Amino acid replacements in a minibinder against nucleoside diphosphate kinase

The target is nucleoside diphosphate kinase.

Target sequence: MASQQTLILIKPDAAKRRLTGLVIDRLDAAGLTLAGAKMVSVSEKLAKEHYKEHEGKHFYADLVRYIRGEHHAIPDQRVLALVYEGEDAIALARKVAGATNPEKADPSTLRGSFGRVTTTGQIENLLHASDSPASAEREINLWFSPSEIIRPVAK

Starting binder sequence: GSEEEEREARRVMRALGRLKAFIDAVRAGREPDPEELERVERYVRILMRFAARYGLEYDPGTARRVARDPRALRAFWSRVFDLYYGDDAAPA

Modelled complex:
Amino acid sequence: MASQQTLILIKPDAAKRRLTGLVIDRLDAAGLTLAGAKMVSVSEKLAKEHYKEHEGKHFYADLVRYIRGEHHAIPDQRVLALVYEGEDAIALARKVAGATNPEKADPSTLRGSFGRVTTTGQIENLLHASDSPASAEREINLWFSPSEIIRPVAK
Amino acid sequence: GSEEEEREARRVMRALGRLKAFIDAVRAGREPDPEELERVERYVRILMRFAARYGLEYDPGTARRVARDPRALRAFWSRVFDLYYGDDAAPA
Repeated sequence: MASQQTLILIKPDAAKRRLTGLVIDRLDAAGLTLAGAKMVSVSEKLAKEHYKEHEGKHFYADLVRYIRGEHHAIPDQRVLALVYEGEDAIALARKVAGATNPEKADPSTLRGSFGRVTTTGQIENLLHASDSPASAEREINLWFSPSEIIRPVAK
Repeated sequence: GSEEEEREARRVMRALGRLKAFIDAVRAGREPDPEELERVERYVRILMRFAARYGLEYDPGTARRVARDPRALRAFWSRVFDLYYGDDAAPA
């Protein structure tokens, strides 16, 4: 039986607002198991590659600055990166997170409760959660080496 | 994009944020004064110029009317927000 894995990033707005523990609490309470965790100093290259699918969009440069903590004065571009695992982990983590646009997120979700559009127009939605198995694989490999992820005992 | 394109995108994004704050305050019961309504109208015009680049054209008097009608303002804001960010607003 193979557990699915997903990438979670605690975004700078959540870190600044001291919501890191809340995000972890909600994911744990949903039955997901933490398989990897590291604090990353997010380089411009890493940020651009993470958001590569948005290259060329009006908001791409702002996304790169956002994840690097520039809007929130986060020291050393610190982002807590997590790998969660569980049955249907990708869909379950996204259900906990809520819609990416906090204005459309169900009030019971993290983004519906705490997400916002700022007075300068940025979307602040607390966390990144992989949106598909293909994205999860790409993103986990981008942010983690295999040795940084605890795997179930070999089959 | 160019530095000018990035600056213009930030101007549009700022207008979206300022209008959102105004919409939320009015929804919570705050009564706007005339000077605030003039500022809101200016932000609406910025967003209408952005929207025009995508074929959404408005009659000359529409900005003033929209700025003073909370339901119309929210509907207008939502439409321009979706245009700026796309259907799946903000990346995962």

All structures and binding effects described here are inferred by computation, and none has been measured.

The first trial makes T62Q in binder helix 3, where threonine has no persistent contact with the target. The predicted effect on binding is negligible, and the starting design remains the parent, the best design so far and the basis for the next trial. Glutamine also stays clear of the target, which probably explains the result.

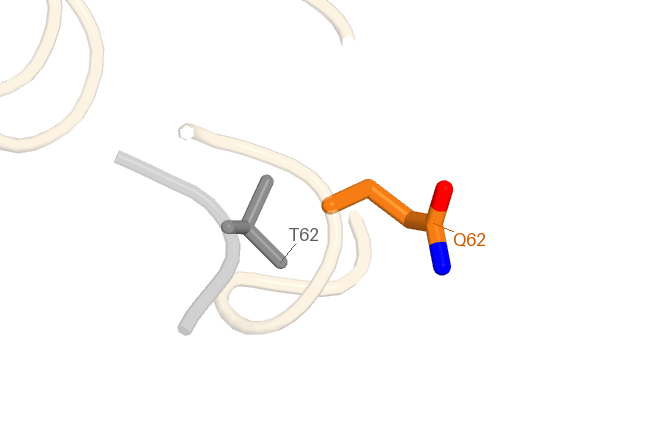
Binder replacement T62Q, with the old side chain gray and the new one orange; target residues, blue in close-ups, are too distant to appear here. Here and below, any dashes link polar atoms that lie close in one sampled model; the text follows the consensus of the predictions, so the two can differ.

Trial 2 combines F81R+P91N. Binder F81, in helix 4, rests against target N101, V117 and I123, while P91, in the C-terminal tail, lies against target Y51, H54, F59 and L63. With this pair, the binder is predicted to grip the target far worse. No reliable bound arrangement emerges. Placing polar groups at two partly nonpolar sites is a plausible cause, though their effects cannot be separated.

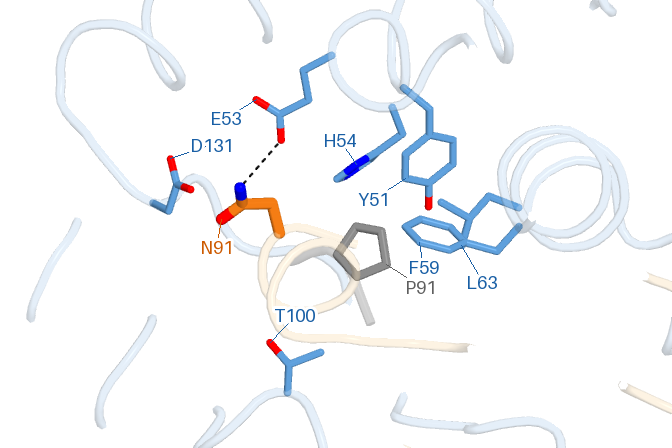
Binder P91N with target residues including Y51, H54, F59 and L63.

Trial 3 makes D82E+A89E. In helix 4, D82 forms a salt bridge with target K104, and in the tail A89 grazes target N101. The sequence containing both replacements is predicted to bind about as tightly as the parent and is not kept. E82 preserves the bridge and E89 adds one to target R94, but the backbone of binder A92 loses its hydrogen bond to target R111. Gain and loss may cancel.

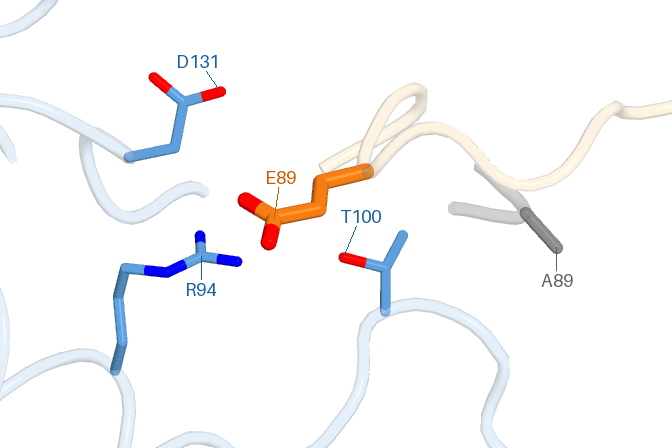
Binder A89E near target R94, T100 and D131, with the old binder overlaid on the new pose.

Trial 4 introduces M13E+Y54L+F81M. M13 in helix 1 contacts target D62, G121 and Q122, Y54 in helix 2 hydrogen-bonds to target H58, and F81 contacts target N101, V117 and I123. Predicted binding moves sharply downward, and the binder cannot be placed with confidence. Repulsion between E13 and target D62 could contribute, as could the loss of the F81 ring.

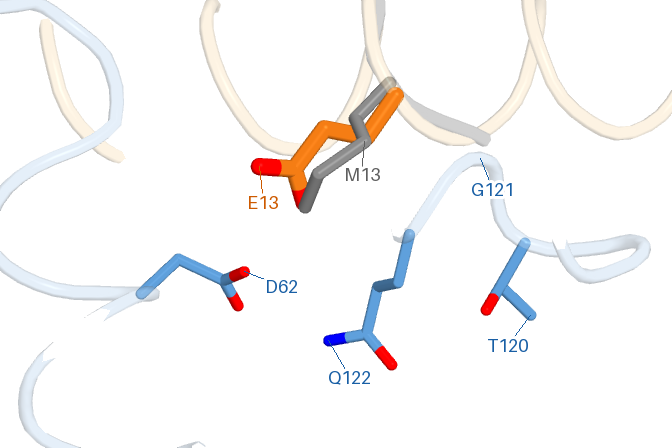
Binder M13E beside target D62, T120, G121 and Q122.

Trial 5 tests G17L in helix 1, where glycine lightly touches the target stretch from T118 to G121. With leucine, the modelled grip is much weaker. The complex has no dependable geometry, but the likely explanation is that the helix passes too close to the target here to admit a bulky side chain.

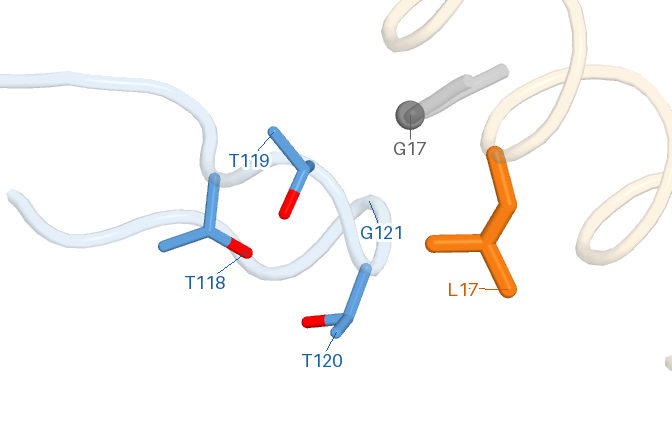
Binder G17L and target T118, T119, T120 and G121.

Trial 6 makes R18A at the next position, whose backbone hydrogen-bonds to the backbone of target T119. This sequence is expected to bind with essentially unchanged tightness, so the parent stands. Alanine keeps the same bond, suggesting that the arginine side chain contributes little.

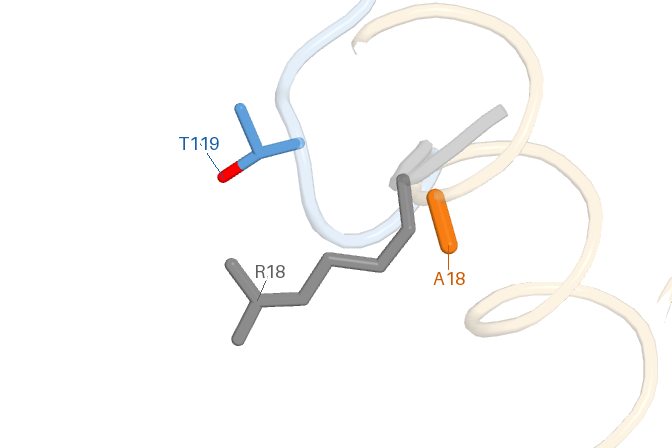
Binder R18A next to target T119.

Trial 7 combines G17Y+F81M+A90T. G17 skims target T118 through G121, F81 lies on target N101, V117 and I123, and tail residue A90 also contacts target I123. The computed direction of binding is steeply downward, with no trustworthy model of the complex. As with G17L, crowding at position 17 may be sufficient, although the other replacements could add to the loss.

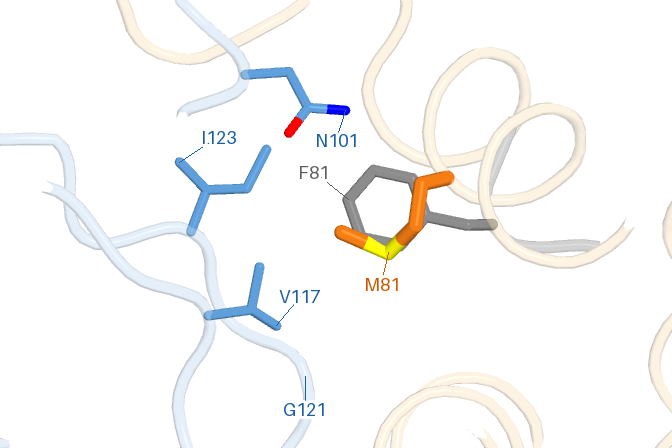
Binder F81M among target N101, V117, G121 and I123.

Trial 8 makes Y54Q, exchanging the helix 2 tyrosine that hydrogen-bonds to target H58. With Y54Q, the binder is predicted to grip the target better, and it becomes the parent. Glutamine only brushes target H58, so the contacts do not explain the gain.

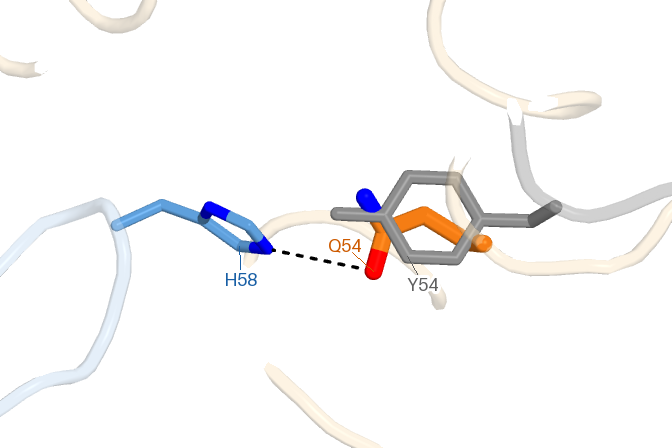
Binder Y54Q alongside target H58.

Trial 9 introduces R30E+G86E+P91L. Loop residues R30 and G86 have no lasting target contact, and in this parent P91 rests on target F59 and L63. The sequence containing these replacements is predicted to bind more tightly and is carried forward. E30 stays off the target, whereas E86 forms a salt bridge with target K57. L91 sits against target L63, T100 and I123, and its backbone hydrogen-bonds to target R111 and N125. In helix 1, binder K20 gains contact with target P102 and binder R27 pairs with target E103, although binder D24 also nears that like charge and binder R18 loses its backbone bond. The added charge pairs and leucine's nonpolar packing plausibly help, but no single replacement can be credited.

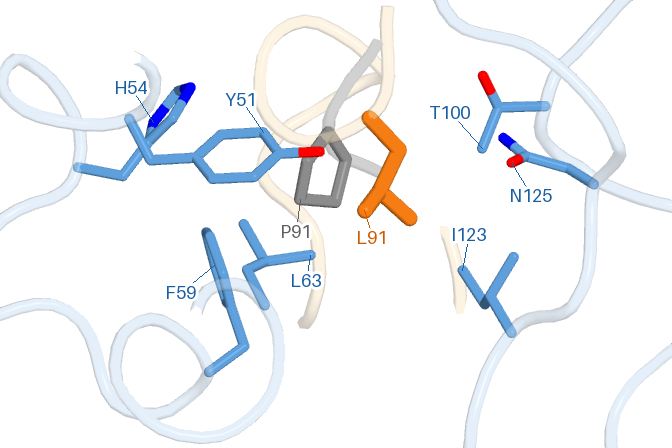
Binder P91L with target residues including F59, L63, T100, I123 and N125.

Trial 10 tests A90R in the tail, where alanine now lies against target H54 and F59. Predicted binding falls by a large margin. Arginine forms salt bridges with target E53 and D131 and a hydrogen bond with target S135, but helix 1 loses the K20 contact with target P102 and the R27 bridge to target E103. Accommodating the long, charged side chain may shift the binder at a cost that outweighs these local gains.

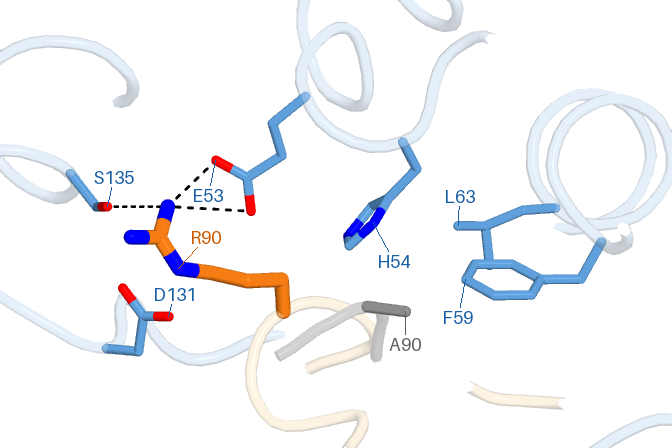
Binder A90R with target E53, H54, F59, L63, D131 and S135.

Trial 11 makes S78V+A90L. S78 in helix 4 hydrogen-bonds to target N101 through both side chain and backbone and contacts target E103, while A90 touches target H54 and F59. With this pair, the modelled grip is about the same, and the parent is retained. V78 rests against target E103 and K104, and L90 keeps alanine's partners while adding a backbone hydrogen bond to target H54. The serine's bonds thus appear replaceable, at least in this combination.

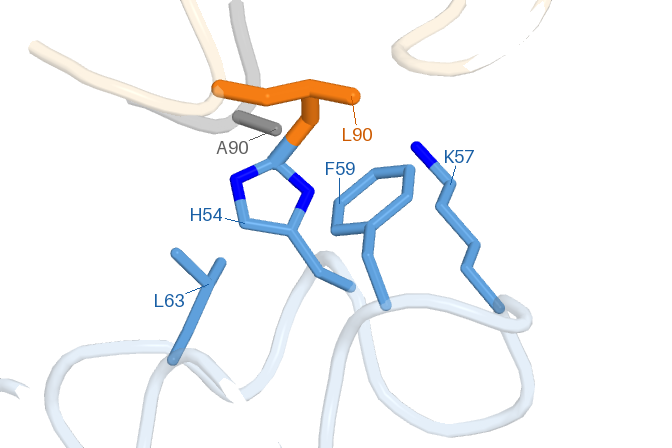
Binder A90L near target H54, K57, F59 and L63.

Trial 12 makes R74Y+S78N in helix 4. R74 just reaches target E103, and S78 engages target N101 and E103. The resulting sequence is predicted to bind more loosely. Y74 hydrogen-bonds to target E103, but N78 makes only glancing contacts, and binder R27 loses its salt bridge. Asparagine may fit this target loop less well than serine, although the tyrosine could share responsibility.

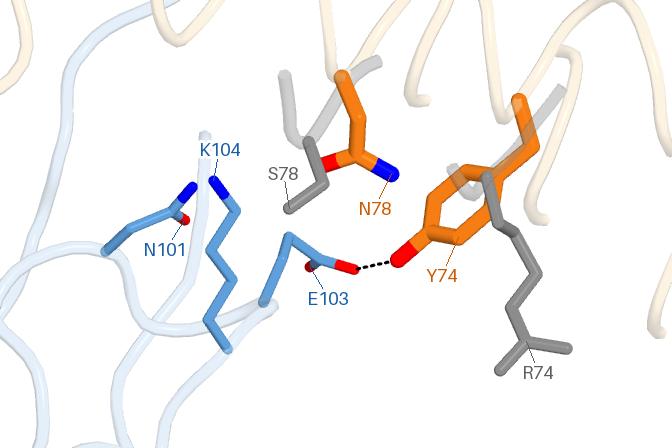
Binder R74Y+S78N with target N101, E103 and K104.

Trial 13 makes S78L alone, again replacing the serine bonded to target N101. The computed effect on binding is a large decrease. Leucine scarcely meets target N101 and E103, binder K20 and W77 lose contact with target P102, and the binder R27 bridge breaks. Since valine is tolerated alongside A90L, excess size is a likelier cause than loss of the hydroxyl.

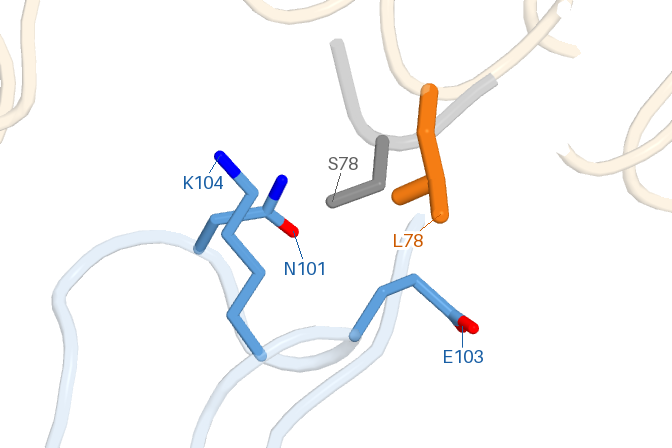
Binder S78L beside target N101, E103 and K104.

Trial 14 combines F50Q+W77S+E86Q. F50 in helix 2 grazes target H58, W77 in helix 4 covers target P102, E103 and V117, and E86 pairs with target K57. With these replacements, the binder is expected to grip far worse. Neither glutamine holds a target contact, and S77 only skims target E103. Losing tryptophan's broad surface and the salt bridge probably matters, in unknown proportions.

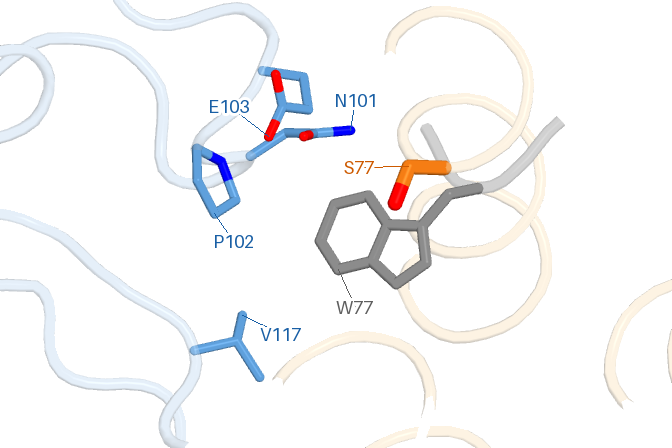
Binder W77S with target N101, P102, E103 and V117.

Trial 15 makes M13K+R18Q in helix 1. In this parent, M13 contacts target G121 and Q122, and R18 lightly touches target T119. The sequence containing the pair is predicted to bind more tightly and becomes the parent. K13 retains methionine's contacts while adding a salt bridge to target D62 and a hydrogen bond to target Q122. Q18 hydrogen-bonds to the backbone of target T119. Lysine seems suited to its site because its hydrocarbon stem can pack while its tip meets an acid, but either replacement could account for the gain.

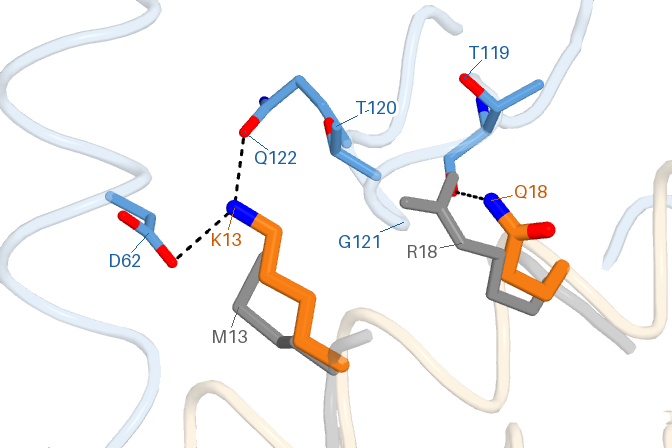
Binder M13K+R18Q with target D62, T119, T120, G121 and Q122.

Trial 16 tests F81Q, at a ring that now lies against target T100, N101, P102 and I123. Predicted binding drops steeply. Glutamine makes only marginal contact with target N101, V117 and I123, and helix 1 again loses its contact with target P102 and the R27 bridge. This isolated replacement suggests that the site needs a large nonpolar ring, consistent with the earlier combinations containing F81R or F81M.

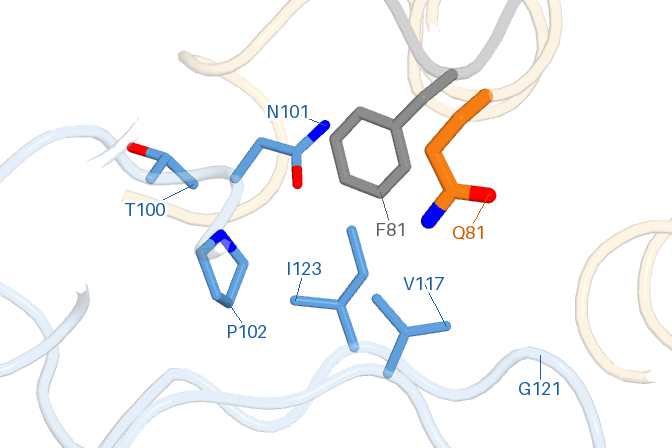
Binder F81Q among target T100, N101, P102, V117, G121 and I123.

Trial 17 makes E57P in a binder loop, at a residue with no sustained target contact. With proline, the predicted grip is about the same, and the replacement is not kept. P57 is likewise away from the interface, and the loop appears to tolerate its restricted backbone.

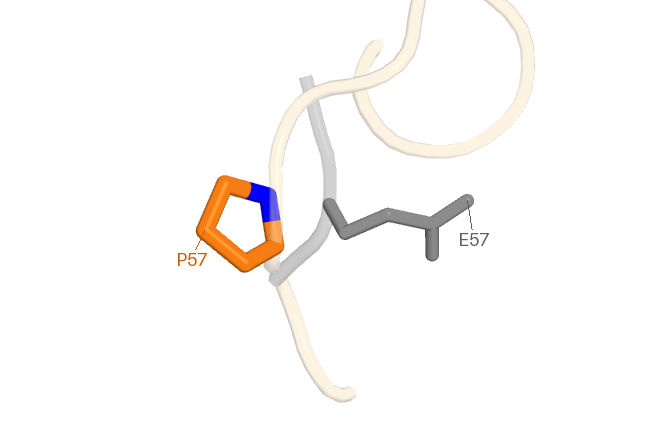
Binder E57P, with no target residue near enough to be drawn.

Trial 18 introduces I23V+F81K+E86Q. I23 in helix 1 brushes target E103, F81 contacts target T100 through P102 and I123, and E86 touches target F59 and pairs with target K57. This sequence is predicted to bind far more loosely, and its position on the target is uncertain. Losing the F81 ring is a likely cause given F81Q, and removing the E86 charge may compound it.

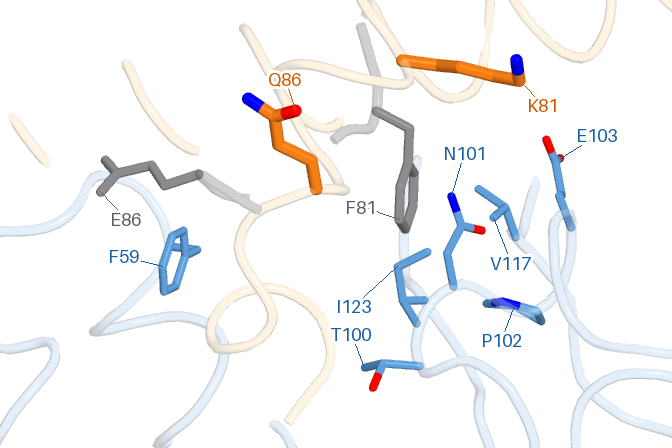
Binder F81K+E86Q with target residues including F59, T100, N101, P102 and I123.

The best design overall comes from trial 15 and carries M13K+R18Q+R30E+Y54Q+G86E+P91L. It is predicted to bind far better than the starting design, with a confidently modelled interface.

Final binder sequence: GSEEEEREARRVKRALGQLKAFIDAVRAGEEPDPEELERVERYVRILMRFAARQGLEYDPGTARRVARDPRALRAFWSRVFDLYYEDDAALA

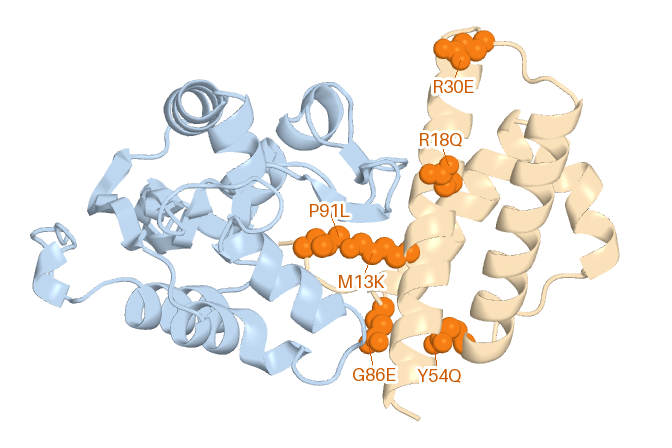
The final complex, with the target pale blue, the binder pale orange and side chains that differ from the start shown as orange spheres.

The predictions favor a binder that engages this target through helix 1, helix 4 and the tail. In helix 4, the clearest preference is for phenylalanine at 81, against target T100 through P102 and I123. Tryptophan at 77 also appears valuable, and position 78 favors a small residue such as serine. Binder Y84 and Y85 cover target H58, F59 and I123 but are never varied, and either acidic residue at 82 pairs with target K104.

In helix 1, the favored design has glycine at 17, lysine at 13 opposite target D62, glutamine at 18 beside target T119, and basic residues at 20 and 27 facing target E103. In the tail, it has acids at 86 and 88 near target K57, a nonpolar residue at 90, and leucine at 91 against target L63, T100 and I123, with the terminal backbone hydrogen-bonded to target K11, R111 and N125. Support for binder K13, Q18, W77, E86 and L91 comes only from combined replacements, while glutamine at 54 is favored on its own for no evident structural reason. The predictions argue against bulk at 17, leucine at 78, loss of the ring at 81 and arginine at 90, where new salt bridges come at the expense of contacts elsewhere.